Scientist: The target is peptidoglycan-associated lipoprotein from Pasteurella multocida.

Target sequence: CGSSKKDESAGQMFGGYSVQDLQQRYNTVYFGFDKYNIEGEYVQILDAHAAFLNATPATKVVVEGNTDERGTPEYNIALGQRRADAVKHYLSAKGVQAGQVSTVSYGEEKPAVLGHDEAAYSKNRRAVLAY

Starting binder: QDAARRRGPFSYRLRRPGQELVGTLPARSLASARRFARALFAQIGLPLEPDDEIEIEPRDRARLRRTARRYLERRSDKSRLSPEIVAELEEIVR

The two are predicted to dock like this:
Amino acid sequence: CGSSKKDESAGQMFGGYSVQDLQQRYNTVYFGFDKYNIEGEYVQILDAHAAFLNATPATKVVVEGNTDERGTPEYNIALGQRRADAVKHYLSAKGVQAGQVSTVSYGEEKPAVLGHDEAAYSKNRRAVLAY
Amino acid sequence: QDAARRRGPFSYRLRRPGQELVGTLPARSLASARRFARALFAQIGLPLEPDDEIEIEPRDRARLRRTARRYLERRSDKSRLSPEIVAELEEIVR
């Protein structure tokens, strides 16, 4: 029956996470100042996202790259793109098809937290996997 | 049609296969917003191609001034904008 197929993915766990948690809660990678490398603490959630995407070839994700406000707006568009690319490349290395992953860079234009201190900046240096 | 209703800042969304860039252009008109976008994307190594899909729409005036001020405060970094664009930014913040 066709209906049992969608129930399988809705109930499955990937890397210890439910699909709902991956899509709504464990979907953000944070970066150091002026960096776009993926730190090891995010490997587990990214492996889970890759497993989910590999199991559901029709599913697409957008990786949204973001920065804090320091630097020029044009530098930050490029840095946001590099952060999004880092996540996309990680997913590709885990077998996720290129057609399932798109990137967008918002640079500094879409802050998660308003403010001019490290507490705000650290929350803005991020890439978000948006389904 | 009141031209003031179309004044910036303008949002842009540049779409390429599997890639988007989304930001704000501190320009006073759609025509100058396209010139500013061209300069910006060339500056960051992503020059516009004739087939690029770029959507540009107006934003409110207060955001225009804030965005323009940020560009002017930062223009001496590694990024350089043409004298024409700098003059537009200076006019916007006036």

All structures and binding effects here are computed estimates awaiting experimental confirmation.

What happens with the binder edits threonine 24 to arginine, leucine 25 to isoleucine, phenylalanine 36 to leucine and isoleucine 44 to valine?

Colleague: The prediction stays equally poor. Neither binder settles convincingly on the target, so the start remains the working design.

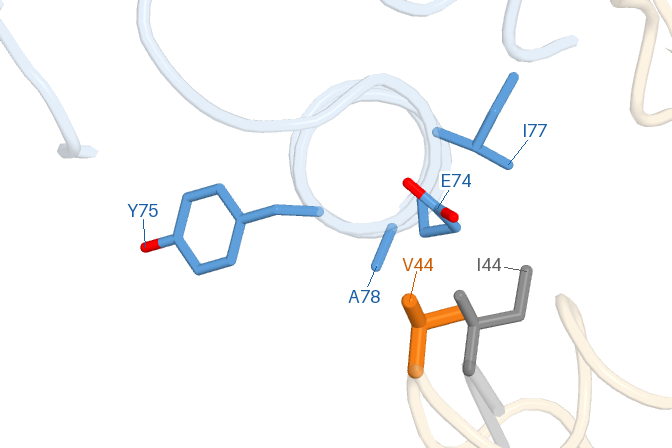
Isoleucine 44 to valine (old side chain gray, new orange), with target Glu74, Tyr75, Ile77 and Ala78 in blue. Throughout, dashed lines are the polar contacts of just the one model drawn; the description keeps to bonds found in a majority of the models.

Scientist: And proline 9 to valine, threonine 24 to arginine, isoleucine 44 to valine and proline 58 to leucine?

Colleague: That comes out far ahead and becomes the working design. A defined interface appears, with binder Arg24 against target Glu109 and Val44 against the target's helical Glu74 and Ala78. Those two edits did not rescue the previous variant. Val9 and Leu58 make no lasting contact, but replacing prolines may restore backbone hydrogen bonding in the binder's strands.

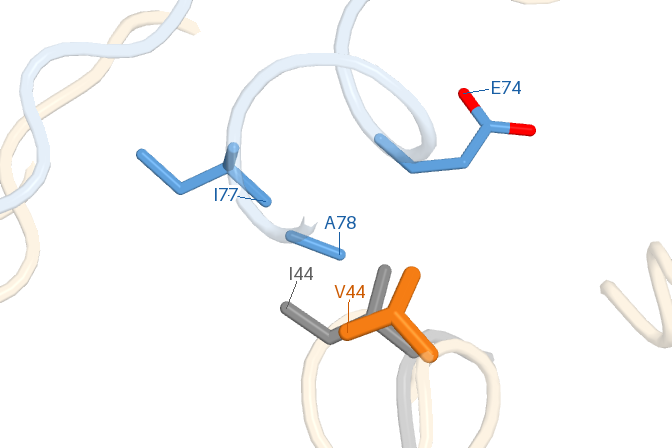
Isoleucine 44 to valine, with target Glu74, Ile77 and Ala78.

Scientist: What about leucine 25 to valine, arginine 59 to aspartate and leucine 81 to phenylalanine?

Colleague: The variant comes out ahead in the prediction, and all three edits carry forward. Only binder position 81 gains a contact, its larger ring reaching target Glu74, though the benefit could lie with the other edits.

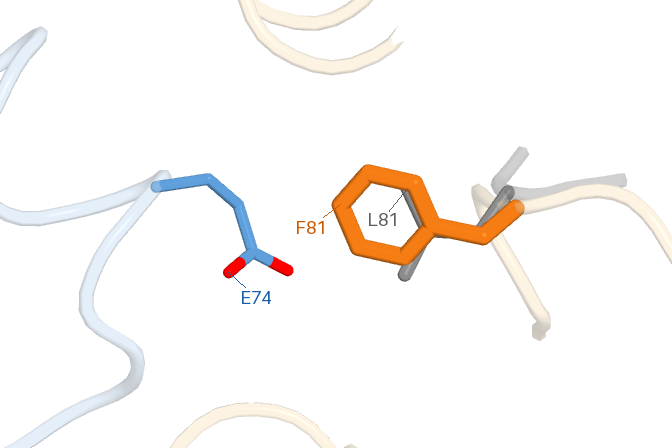
Leucine 81 to phenylalanine, with target Glu74.

Scientist: Leucine 30 to glutamate with serine 76 to threonine?

Colleague: It falls far behind. Binder Thr76 now grazes target Thr72, but Arg24 loses its salt bridge to target Glu109 and Phe81 leaves target Glu74. Position 30 stays off the interface, so a charge there may disturb the binder's own packing.

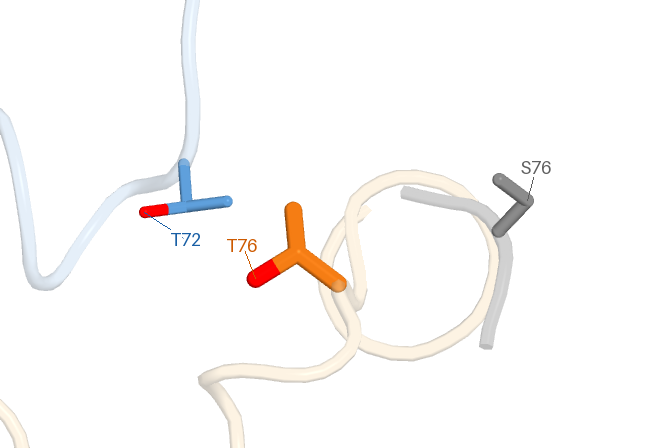
Serine 76 to threonine, with target Thr72 and the old binder overlaid on the new pose.

Scientist: How do tyrosine 12 to alanine and glutamate 73 to serine fare?

Colleague: They come out slightly ahead and join the working design. The shorter side chains give up glancing contacts with target Ile77, Gly71 and Thr72. Meanwhile binder Leu40 meets target Ile77 and Gln43 meets target Glu74, suggesting that their helix settles a little differently.

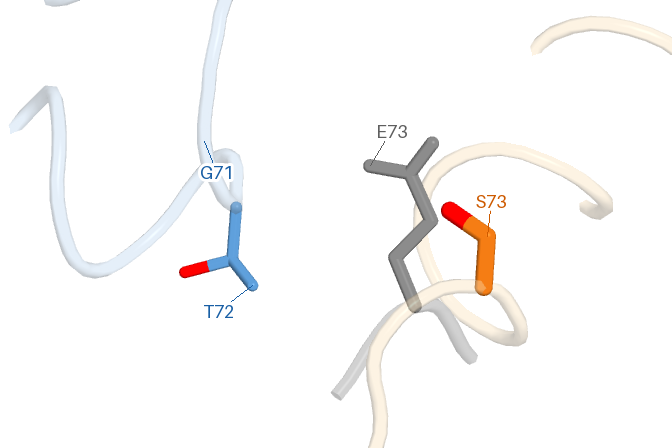
Glutamate 73 to serine, with target Gly71 and Thr72.

Scientist: Alanine 12 to tyrosine and leucine 46 to phenylalanine?

Colleague: The prediction is about level, so neither is kept. Binder Phe46 reaches target Gln81 and Tyr12 brushes target Ile77, but those recent Leu40 and Gln43 contacts disappear, perhaps cancelling the gain.

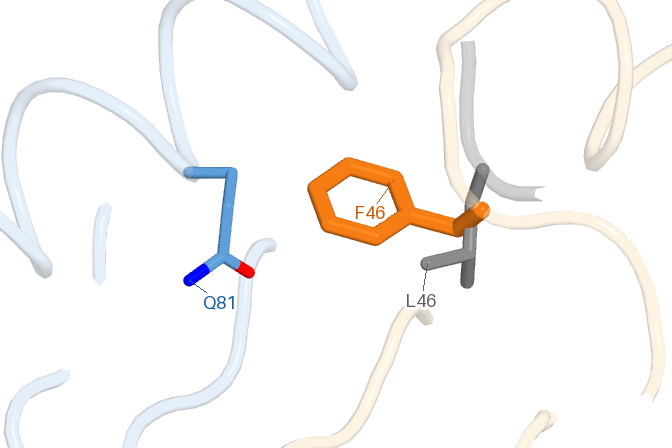
Leucine 46 to phenylalanine, with target Gln81.

Scientist: What of valine 22 to threonine, alanine 27 to serine, leucine 40 to phenylalanine and tyrosine 71 to leucine?

Colleague: Far behind, with no reliable placement left. Binder Val22, Leu40 and Tyr71 previously lay against target Tyr106, Ile77 and Pro73 respectively. Altering polarity or shape at several hydrophobic contacts may be too disruptive.

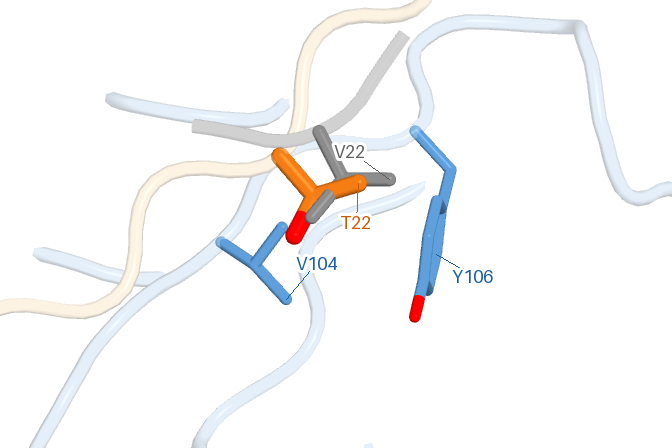
Valine 22 to threonine, with target Val104 and Tyr106 and the old binder overlaid on the new pose.

Scientist: Arginine 24 to threonine and valine 44 to phenylalanine?

Colleague: This pair lands far behind in the prediction. Binder Thr24 holds target Glu109 by a hydrogen bond instead of a salt bridge. Phe44 extends to target Gln81, which loses its hydrogen bond from binder Gln19, possibly through crowding.

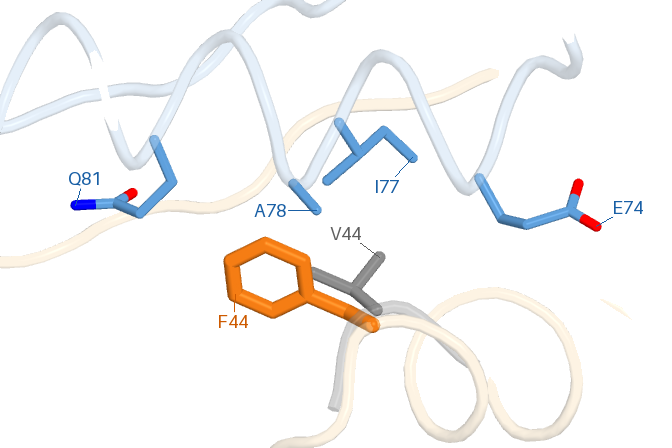
Valine 44 to phenylalanine, with target Glu74, Ile77, Ala78 and Gln81.

Scientist: And arginine 13 to tryptophan, leucine 40 to isoleucine and tyrosine 71 to glutamine?

Colleague: The variant drops far behind and has no dependable docking. Binder Ile40 branches nearer the backbone and may fit target Glu74 and Ile77 poorly, while Gln71 offers target Pro73 no ring. The bulkier Trp13 could also contribute.

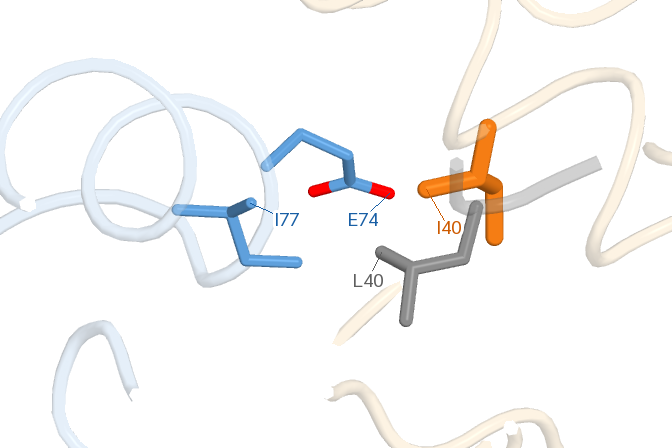
Leucine 40 to isoleucine, with target Glu74 and Ile77.

Scientist: Alanine 12 to tyrosine, leucine 30 to glutamate and alanine 37 to isoleucine?

Colleague: These come out far behind. The binder loses its Arg24 salt bridge and some Leu40 and Gln43 packing. Its positions 30 and 37 touch no target residue steadily, so a disturbed fold is again plausible.

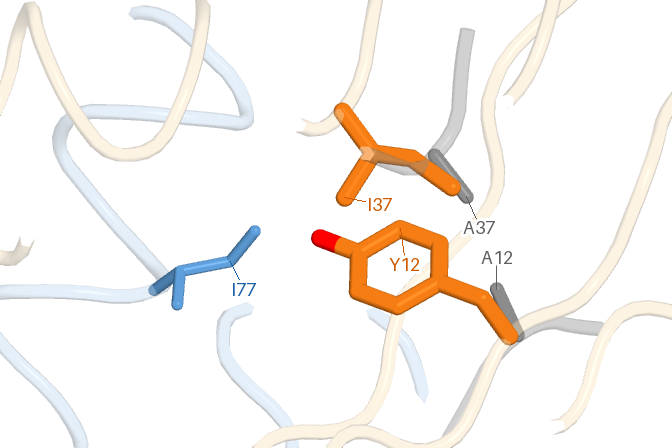
Alanine 12 to tyrosine and alanine 37 to isoleucine, with target Ile77.

Scientist: What about serine 32 to alanine and arginine 75 to glutamine?

Colleague: Essentially a tie, and the working design stands. Neither position engages the target, although target Gln81 trades a hydrogen bond from binder Gln19 for contact with binder Leu21.

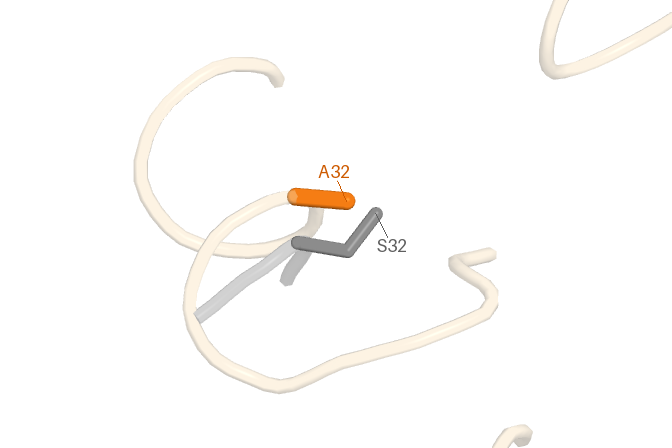
Serine 32 to alanine, with no target residue close enough to draw.

Scientist: Arginine 24 to threonine with phenylalanine 81 to leucine?

Colleague: The prediction puts it behind. Neutral Thr24 cannot pair charges with target Glu109, and Leu81 no longer reaches target Glu74. Binder Arg70 also exchanges its backbone hydrogen bonds for a salt bridge with target Glu69. Both variants restoring threonine lose, hinting that it is too short.

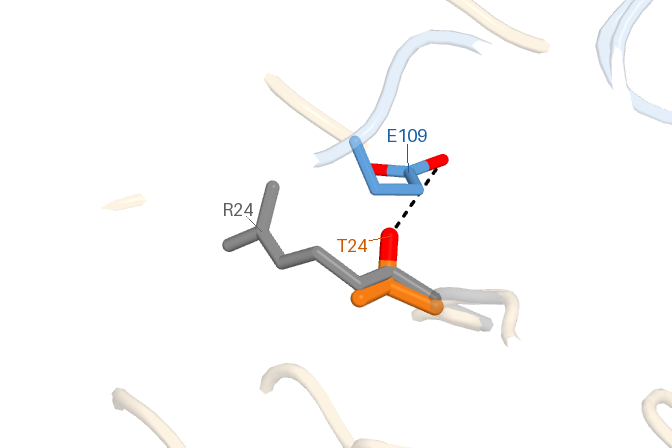
Arginine 24 to threonine, with target Glu109.

Scientist: Glycine 18 to asparagine, glutamate 20 to serine, glycine 23 to histidine and arginine 74 to tyrosine?

Colleague: That comes out behind. Binder positions 18 and 20 keep their backbone pairing, His23 adds hydrogen bonds to target Glu108 and Glu109, and Tyr74 rests on target Thr72. The contacts don't explain the loss.

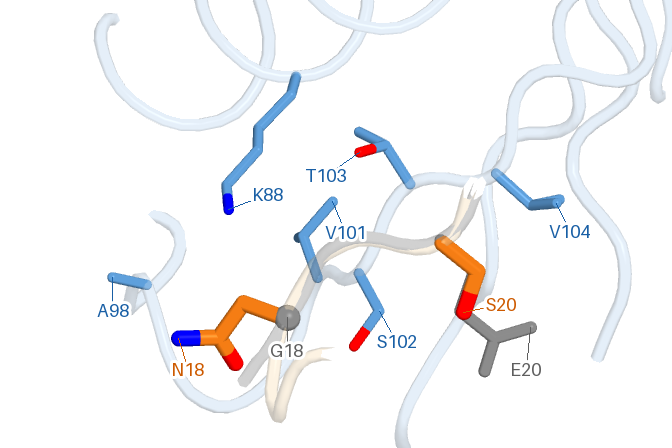
Glutamate 20 to serine and glycine 18 to asparagine, with target residues including Ser102, Thr103 and Val104.

Scientist: How about leucine 40 to arginine and arginine 70 to tyrosine?

Colleague: They finish far behind. Binder Arg40 gains a salt bridge to target Glu74, but those to target Glu108 and Glu109 vanish. Tyr70 lies against target Pro111 and Leu114 instead of Pro73, suggesting a shifted binder.

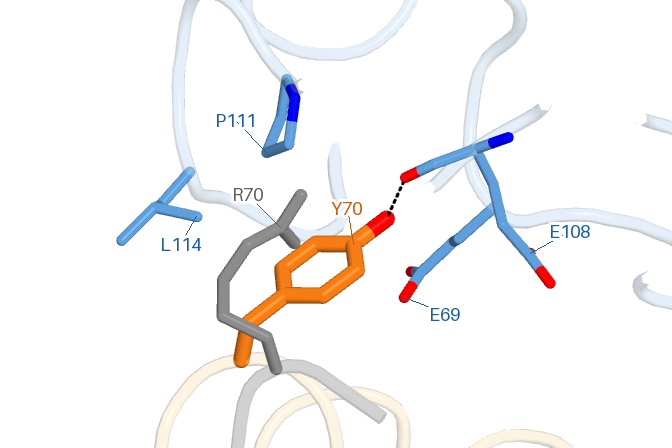
Arginine 70 to tyrosine, with target Glu69, Glu108, Pro111 and Leu114 and the old binder overlaid on the new pose.

Scientist: Arginine 13 to phenylalanine, glutamine 19 to tyrosine, arginine 24 to asparagine and leucine 40 to asparagine?

Colleague: Far behind in the prediction, without a trustworthy bound arrangement. The edits replace the partners of target Gln81, Glu109 and Ile77 together. Polar asparagine probably suits Ile77 poorly, but no edit is isolated.

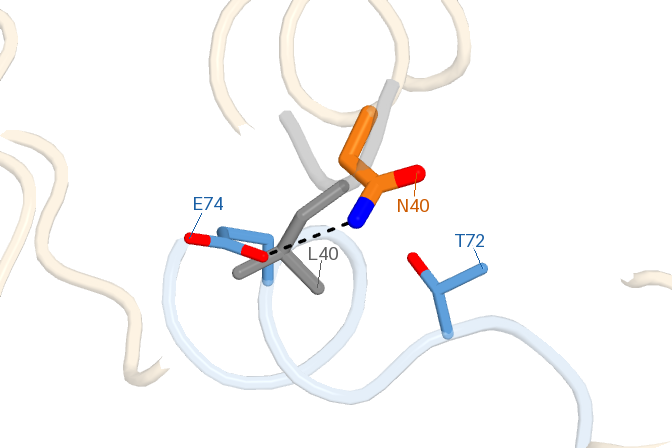
Leucine 40 to asparagine, with target Thr72 and Glu74 and the old binder overlaid on the new pose.

Scientist: And glycine 18 to glutamine, valine 22 to leucine and arginine 70 to asparagine?

Colleague: The variant roughly draws level and is not adopted. Binder Gln18 adds hydrogen bonds to the target backbone at Ala98, Gly99 and Val101, and Leu22 reaches target Lys110. These may offset losing Arg70's contacts and Arg24's salt bridge.

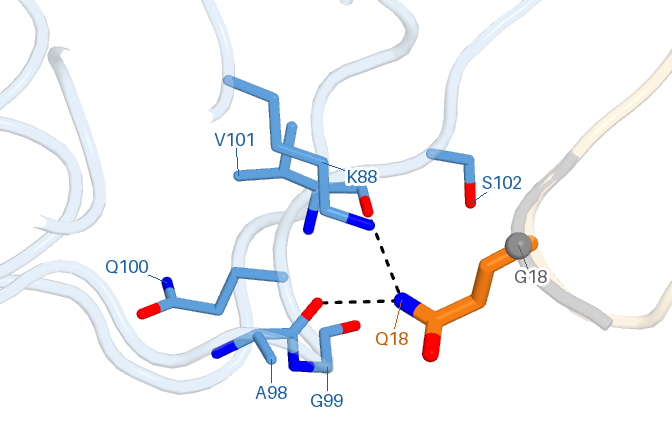
Glycine 18 to glutamine, with target residues including Ala98, Gly99, Val101 and Ser102.

Scientist: Alanine 12 to tyrosine, valine 25 to leucine, valine 44 to isoleucine and phenylalanine 81 to leucine?

Colleague: The prediction hardly moves, so the working design stays. Binder Ile44 still covers target Ile77, Leu81 lets go of target Glu74, and Asp77 gains a hydrogen bond to target Thr72. Neither Val44 nor Phe81 appears essential.

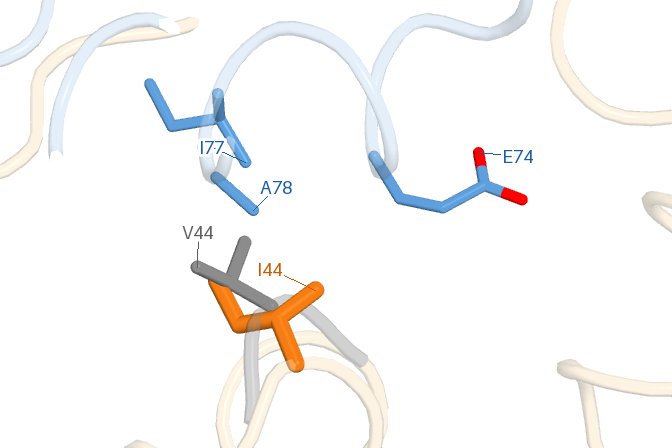
Valine 44 to isoleucine, with target Glu74, Ile77 and Ala78.

Scientist: Glutamine 19 to asparagine and arginine 24 to tyrosine?

Colleague: About even, and not carried forward. Binder Asn19 keeps the hydrogen bond to target Gln81 and adds one to Thr103. Tyr24 lies against target Glu109 and hydrogen-bonds to Lys110, so other contacts can apparently replace the salt bridge.

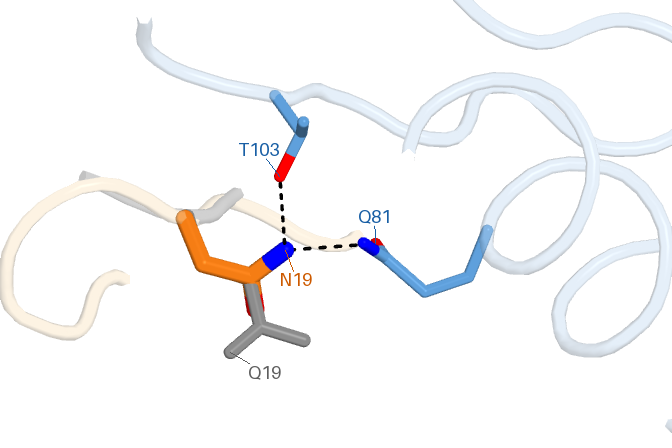
Glutamine 19 to asparagine, with target Gln81 and Thr103.

Scientist: Which design is best overall?

Colleague: The fifth variant, far ahead of the start and with a confidently predicted interface. It carries Val9, Ala12, Arg24, Val25, Val44, Leu58, Asp59, Ser73 and Phe81.

Final binder: QDAARRRGVFSARLRRPGQELVGRVPARSLASARRFARALFAQVGLPLEPDDEIEIELDDRARLRRTARRYLSRRSDKSRFSPEIVAELEEIVR

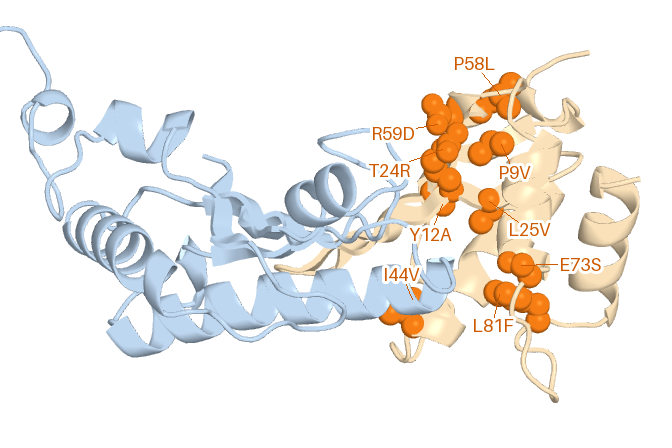
The final complex, with the target pale blue, the binder pale orange and side chains differing from the start as orange spheres.

Scientist: So what does this target want from a binder?

Colleague: The predictions favor a strand whose backbone, at binder positions 18, 20 and 22, pairs with target Thr103 and Ser105. Along it, they favor an amide at 19 for target Gln81, aliphatic residues at 21 and 22 for target Ile77 and Tyr106, and a long side chain at 24, arginine or possibly tyrosine, for target Glu109.

Against the target helix spanning Pro73 to Ala78, they favor binder Leu40, valine or isoleucine at 44, and Tyr71. Binder Arg70 suits target Glu108 and the nearby loop backbone, though it seems dispensable when other contacts compensate.

They lean against prolines in the binder's strands, glutamate at 30, threonine at 24, phenylalanine at 44 and replacing Leu40, each inferred from combined edits. Extra contacts alone do not ensure stronger predicted binding.